Client: The target is a cupin type-2 domain-containing protein from Bacteroidia: MYTTNHKKAELRPNPFNADVRVLFSDNKIDFLHLELEAGKMLAKVKIDVPAYFYTLEGNPEILVDNEKVIADIDDFQYCPAGSEHCINNPGNTKARILVIKSLD

The starting design is a 76-residue minibinder: GRIEGDFKIDYTAEKVSDDTRRVRYRLRDLSLNTIEGEATARRDGDRYTITLSPDQENQNGARDVIEEKLNEALRQ

Where do they meet?

Consultant: The target's loop from Arg12 to Phe16 lies against binder Ile3, Phe7, Leu27, Asp29, Leu30, Ile35, Ala62 and Val65, mostly around Pro15. The binder's third strand runs alongside target Val45 and Lys46, with Lys101 nearby. All structures and binding changes here are computed, not measured. Each step is compared with the baseline, the best design so far.

Client: The first step is I3V, L30D and N58L. In the binder's loops, Ile3 touches target Pro13, Leu30 touches Arg12 and Pro13, and Asn58 has no steady partner. Is this likely to hurt?

Consultant: No, the interaction probably stays the same, and the baseline stands. Val3 keeps target Pro13, Asp30 keeps only Arg12, and Leu58 gains packing and a backbone hydrogen bond with Lys44. Gains and losses may cancel.

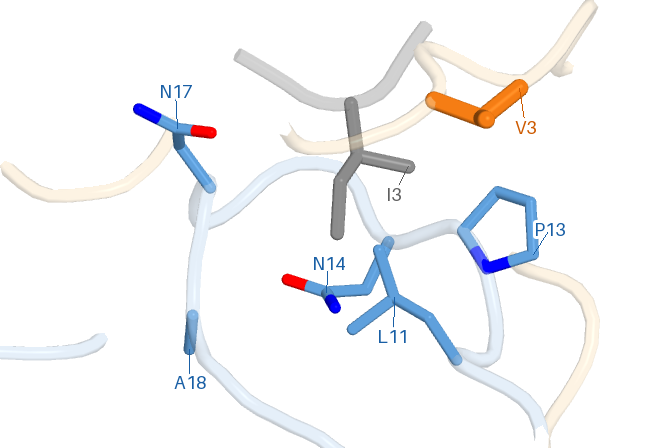
I3V beside target Pro13 and Asn17, with the old side chain gray, the new one orange and target residues blue. In every panel, a dashed line is a polar contact in that particular model; the text follows the consensus of the predictions, so the two can differ.

Client: How do D29Y, G61W and A62I fare? Among these loop residues, Asp29 rests on target Pro15, Ala62 on Pro15 and Phe16, and Gly61 grazes both, plus Met41 and Leu42.

Consultant: They are predicted to fare far worse, with no reliable placement of the binder. Enlarging all three side chains plausibly crowds target Pro15 and Phe16, though no single swap can be blamed.

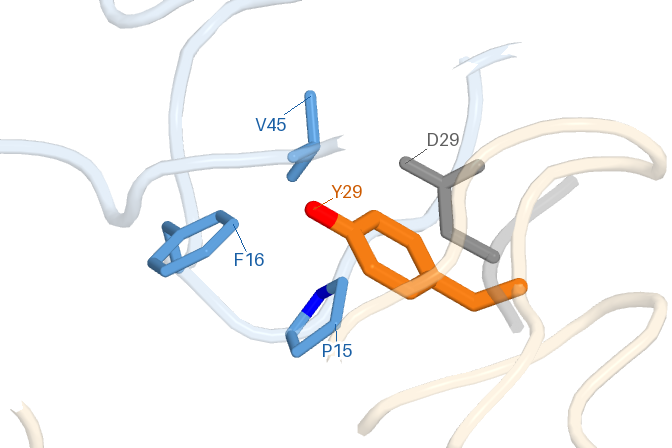
D29Y with target Pro15, Phe16 and Val45.

Client: Would I3V, F7V and L30K strengthen the grip? Ile3 and Leu30 both meet target Pro13, while Phe7, also in a loop, covers Pro13, Asn14 and Pro15.

Consultant: No, predicted binding stays roughly where it was, so the baseline is unchanged. None of the new residues holds target Pro13, but binder Asp6 takes it up, perhaps compensating. Val7 keeps target Asn14 and Pro15, and Lys30 only brushes Arg12 and Asp30.

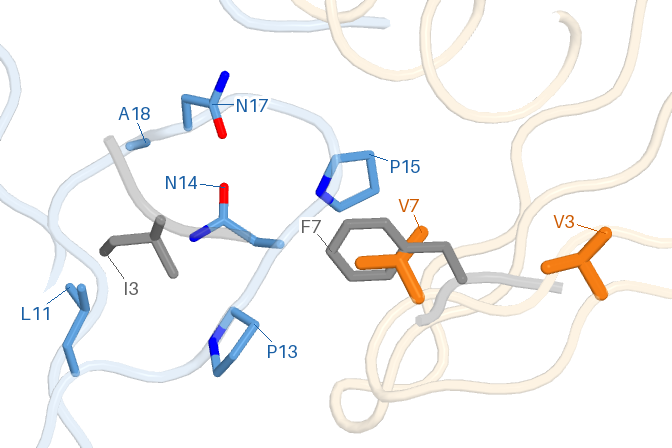
F7V and I3V near target Pro13, Asn14 and Pro15.

Client: How does I3T alone change binding? It replaces the isoleucine lying on target Pro13.

Consultant: It boosts predicted binding greatly and becomes the baseline. Thr3 lies against target Asn17, and binder Arg2 now packs on Leu11 and hydrogen-bonds to the backbones of Asn14 and Asn17. Threonine is shaped like valine but carries a hydroxyl, so polarity may help the binder's N-terminus settle here, although valine was only tried alongside other swaps.

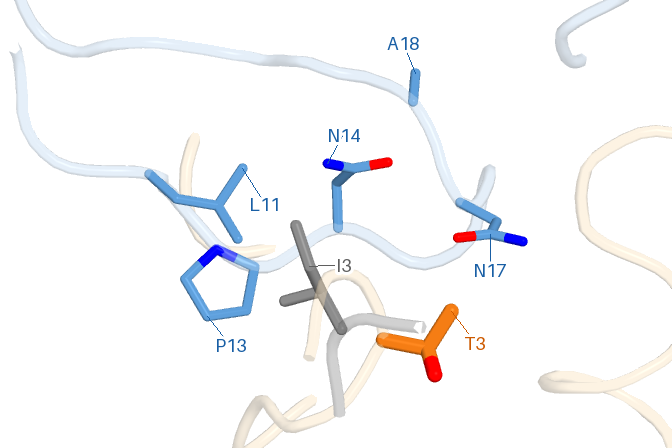
I3T with target Leu11, Pro13, Asn14 and Asn17.

Client: Does A62P impair binding? Ala62 sits against target Pro15 and Phe16.

Consultant: Yes, predicted binding is badly impaired. Pro62 touches the same residues, but binder Arg2 loses its hydrogen bond to target Asn17 and its packing on Ala18 and Asp19. Proline restricts the backbone and lacks an amide hydrogen, which might shift how the binder sits.

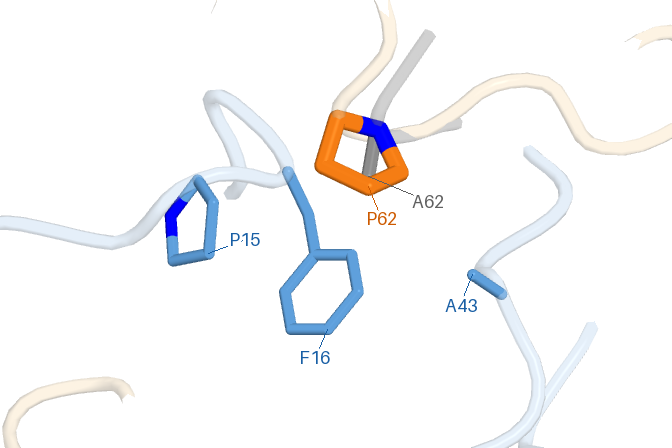
A62P with target Pro15, Phe16 and Ala43.

Client: Are the loop swaps E4D, L32R and Q59N likely to hurt? Leu32 packs against target Ile47, Val49 and Leu103. Glu4 grazes Pro13, and Gln59 grazes Ala43 and Lys44.

Consultant: No, they should help, and all three join Thr3 in the baseline. Arg32 gives up target Ile47 and Leu103 but keeps Val49 and forms a salt bridge with Asp48. Asp4 and Asn59 remain marginal. Arginine's long chain and charged tip suit a greasy patch beside an acid, a plausible explanation, though the swap is not isolated.

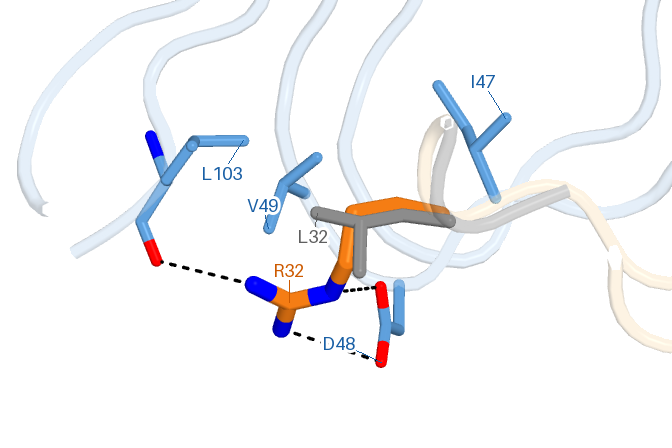
L32R with target Ile47, Asp48, Val49 and Leu103.

Client: How do G5P, D29F and N58F compare with that baseline? Gly5 skims target Pro13, Asp29 meets Pro15, and Asn58 has no lasting contact.

Consultant: They fare far worse in the prediction. Phe29 spreads over target Asn14, Pro15, Phe16 and Val45, and Phe58 reaches Ala43, but Pro5 holds nothing and binder Arg2 loses its hydrogen bonds to Asn14 and Asn17. Extra packing apparently cannot make up for a loosened N-terminus.

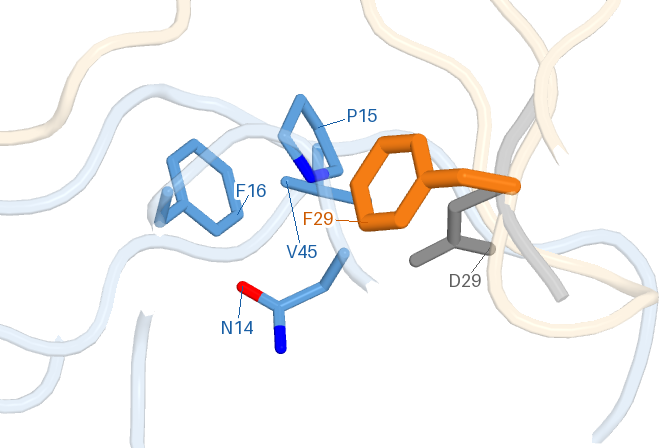
D29F with target Asn14, Pro15, Phe16 and Val45.

Client: Would N33T tighten the grip? Asn33, in the third strand, packs on target Val45 and hydrogen-bonds to Lys101.

Consultant: No, it is expected to weaken it sharply. Thr33 keeps both contacts and adds target Ile47, yet binder Arg2 loses its links to Leu11, Asn14 and Asn17. The local contacts don't explain that distant change.

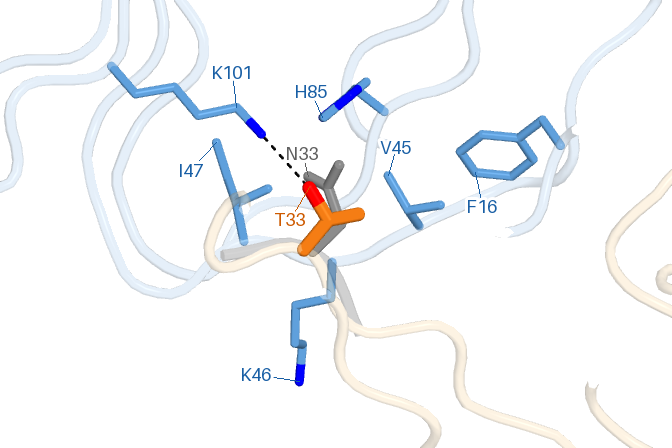
N33T with target Val45, Ile47 and Lys101.

Client: What does T34S do? Thr34, next along the strand, makes a backbone hydrogen bond with target Lys46.

Consultant: It erodes predicted binding heavily. The backbone bond survives, but the same Arg2 contacts disappear. Branched threonine favors strands more than serine does, so it may steady this edge of the binder.

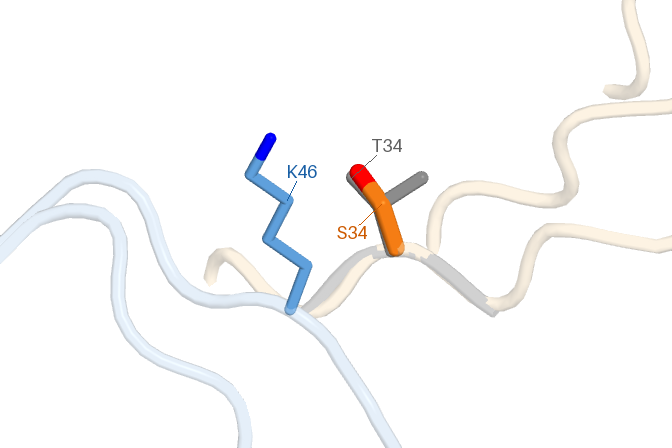
T34S beside target Lys46.

Client: Does G61S by itself impair binding? Gly61 only skims target Pro15, Phe16, Met41 and Leu42.

Consultant: Yes, predicted binding is impaired, though less severely. Ser61 packs on target Leu42 and hydrogen-bonds to the Ala43 backbone. However, binder Glu36 comes near the like-charged target Glu84, and Arg2 again loses contacts. Even a small side chain here may nudge the binder out of position.

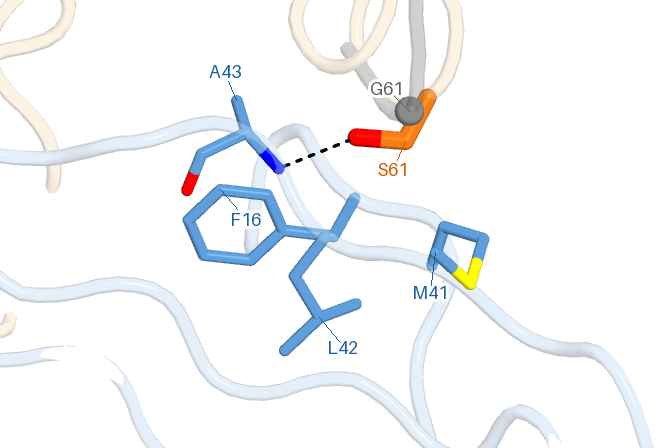
G61S with target Phe16, Met41, Leu42 and Ala43.

Client: Are D29E, S31T and A62L likely to hurt? Asp29 and Ala62 both meet target Pro15. Ser31, in a loop, hydrogen-bonds to Arg12 and, through its backbone, to Lys101.

Consultant: Yes, they likely hurt a great deal, and no dependable bound arrangement emerges. Each adds bulk, so crowding is possible, but their effects can't be separated.

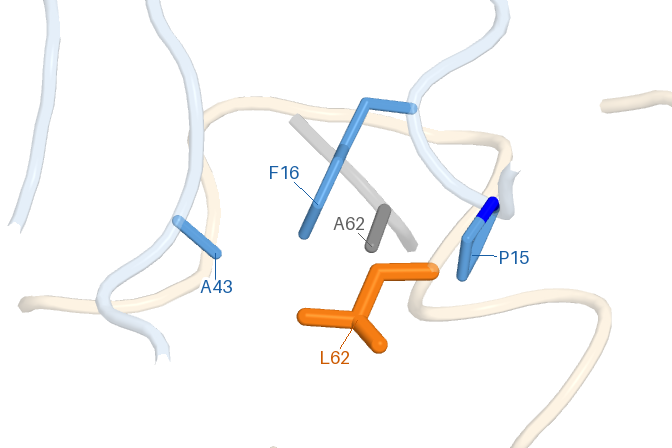
A62L with target Pro15, Phe16 and Ala43.

Client: How do D29L, L30P and G61S fare? Asp29 and Gly61 are as before, and Leu30 packs on target Arg12 and Pro13, with a backbone hydrogen bond to Arg12.

Consultant: Far worse, by prediction. Leu29 adds target Phe16 and Ser61 again reaches Leu42 and Ala43, but Pro30 loses Pro13 and the Arg12 bond. Binder Ser31 loses its backbone bond to Lys101, Ile35 leaves Pro15, and Ala62 leaves Phe16. The new packing seems to displace existing contacts.

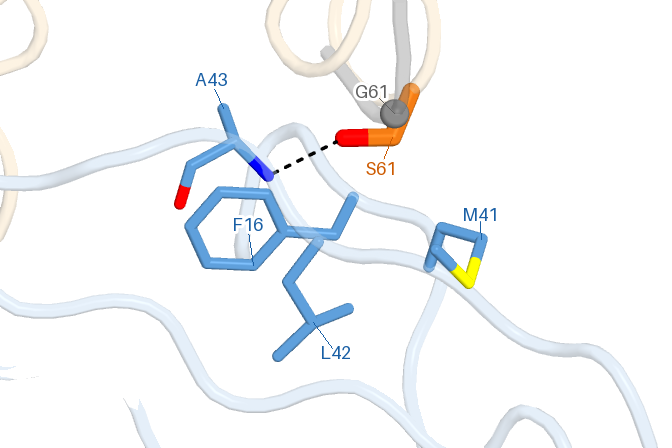
G61S near target Phe16, Leu42 and Ala43.

Client: Would D6E strengthen the grip? Asp6 is a loop residue with no steady target partner.

Consultant: No, the modelled grip weakens greatly. Glu6 finds no partner either, while binder Arg2 loses its links to target Leu11, Asn14 and Asn17. Aspartate might help shape the N-terminal loop, but the contacts don't establish that.

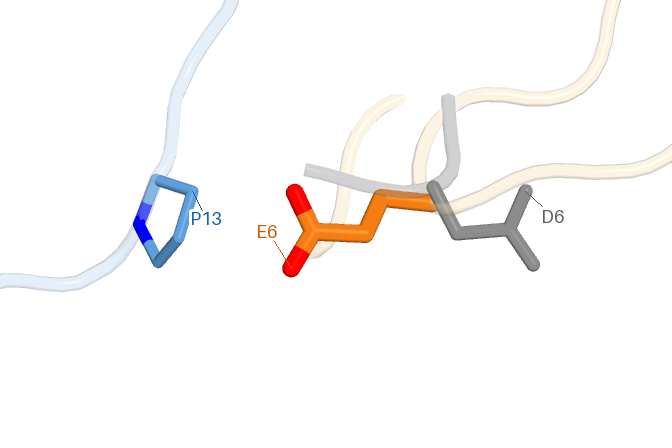
D6E near target Pro13.

Client: How does E57R change binding? Glu57, in another loop, also makes no lasting target contact.

Consultant: It erodes predicted binding severely. Arg57 stays clear of the target, yet binder Arg2 loses its Asn14 bond and its packing on Asn17 and Ala18. Any effect of reversing the charge appears indirect.

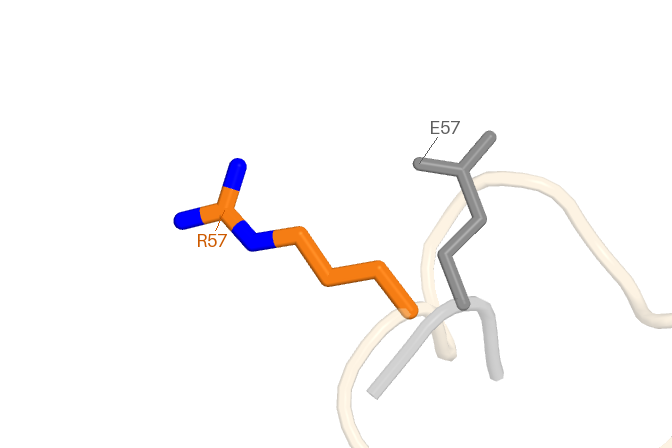
E57R, with no target residue close enough to be drawn.

Client: Do D4E, N58L and N59E impair binding? Asp4 grazes target Pro13, Asn59 grazes Ala43, and Asn58 has no steady partner.

Consultant: Yes, the predicted loss is large. Leu58 packs on target Ala43, Glu59 brushes Phe16 and Lys40 to Leu42, and Glu4 holds nothing. Binder Arg2 again loses contacts, which may outweigh the added packing.

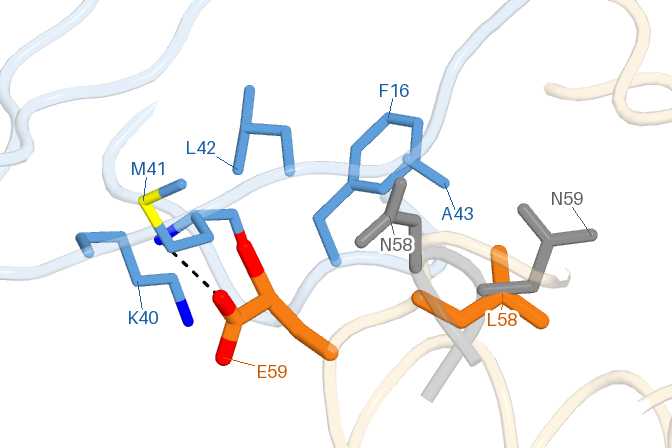
N59E and N58L near target Lys40 to Ala43, with the old binder laid onto the new pose.

Client: Are D4E, D29I and G61S likely to hurt? The old residues lie by target Pro13, on Pro15, and at the edge of Phe16 and Leu42, respectively.

Consultant: Yes, probably by a lot. Glu4 stays marginal, Ile29 adds target Phe16, and Ser61 bonds to Ala43. Meanwhile binder Leu30 loses Pro13, Ser31 loses Arg12, and Ile35 loses Pro15. The binder seems to shift toward target Leu42 and Ala43 at the expense of the Pro15 loop.

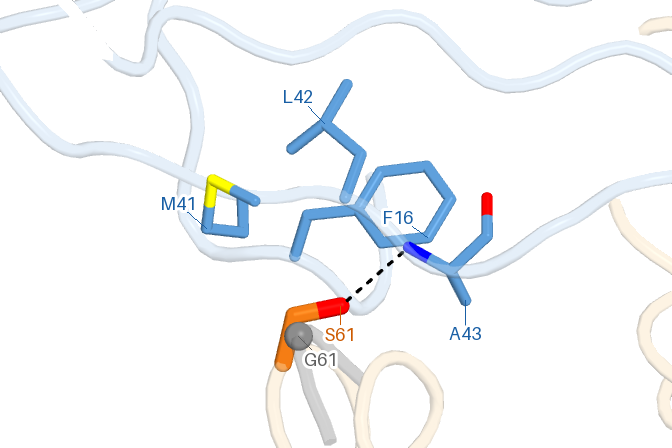
G61S beside target Met41, Leu42 and Ala43.

Client: How do R2N, L30Y and R32K fare? Besides its backbone contacts, Arg2 packs on target Leu11 and Asn17 to Asp19, forming a salt bridge with Asp19. Leu30 holds Arg12 and Pro13, and Arg32 holds Asp48 and Val49.

Consultant: They are predicted to fare far worse. Tyr30 preserves leucine's contacts, Asn2 keeps target Leu11, Asn14 and Asn17, and Lys32 packs on Val49 and Leu103. Both salt bridges vanish, suggesting that arginine's reach toward these acids matters, though neither swap is tested alone.

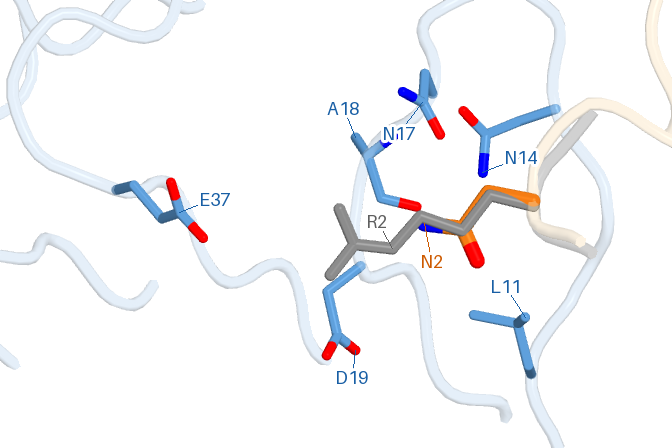
R2N with target Leu11, Asn14, Asn17, Ala18 and Asp19.

Client: Would S31F, N33E and I35D strengthen the grip? Ser31 bonds to target Arg12 and Lys101, Asn33 bonds to Lys101 and touches Val45, and the strand's Ile35 packs on Pro15, Phe16 and Val45.

Consultant: No, the predicted grip is much weaker, with no trustworthy complex. Phenylalanine removes a hydrogen-bonding hydroxyl, and aspartate puts charge against a hydrophobic patch. Either could contribute, as could Glu33.

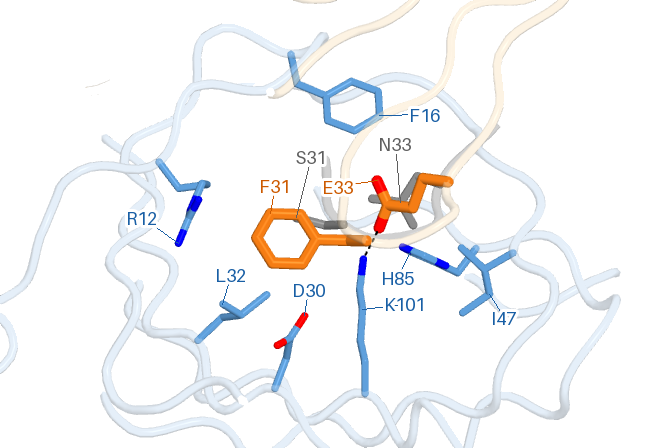
N33E and S31F near target Arg12, Phe16, Ile47 and Lys101.

Client: Which design is best overall?

Consultant: The one carrying I3T, E4D, L32R and Q59N, predicted to bind far better than the start, with a confidently modelled interface: GRTDGDFKIDYTAEKVSDDTRRVRYRLRDLSRNTIEGEATARRDGDRYTITLSPDQENNNGARDVIEEKLNEALRQ

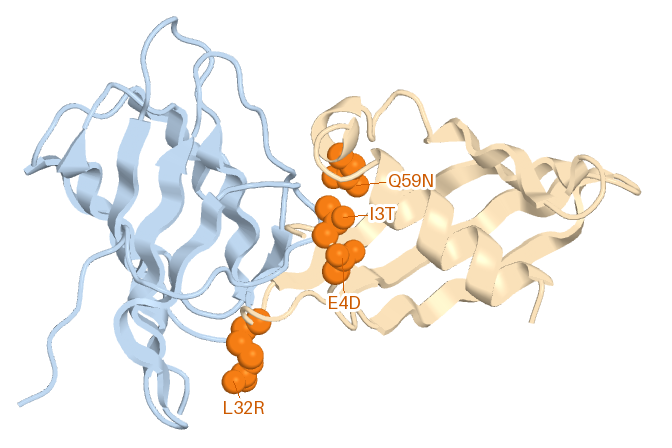
The final complex, with the target pale blue, the binder pale orange and side chains that differ from the start as orange spheres.

Client: What does this target want from a binder?

Consultant: The predictions favor an N-terminus settled along target Leu11 to Asp19, with small, polar Thr3 at Asn17 and Arg2 reaching Asp19. Around target Pro15 and Phe16, they favor hydrophobic packing from binder Phe7, Leu27, Ile35 and Val65, with compact Asp29, Gly61 and Ala62. Binder Leu30 and Ser31 hold target Arg12, and polar Ser31 and Asn33 hold Lys101. Binder Thr34 pairs with the target Lys46 backbone, while Glu36 and Arg32 complement the charges of Lys46 and Asp48.

They disfavor added bulk at binder positions 29, 61 and 62, although position 29 never changes alone. Even mild or remote swaps at 6, 33, 34 and 57 are costly in the models, and each comes with a looser Arg2, so judge a new contact by what the rest of the interface gives up.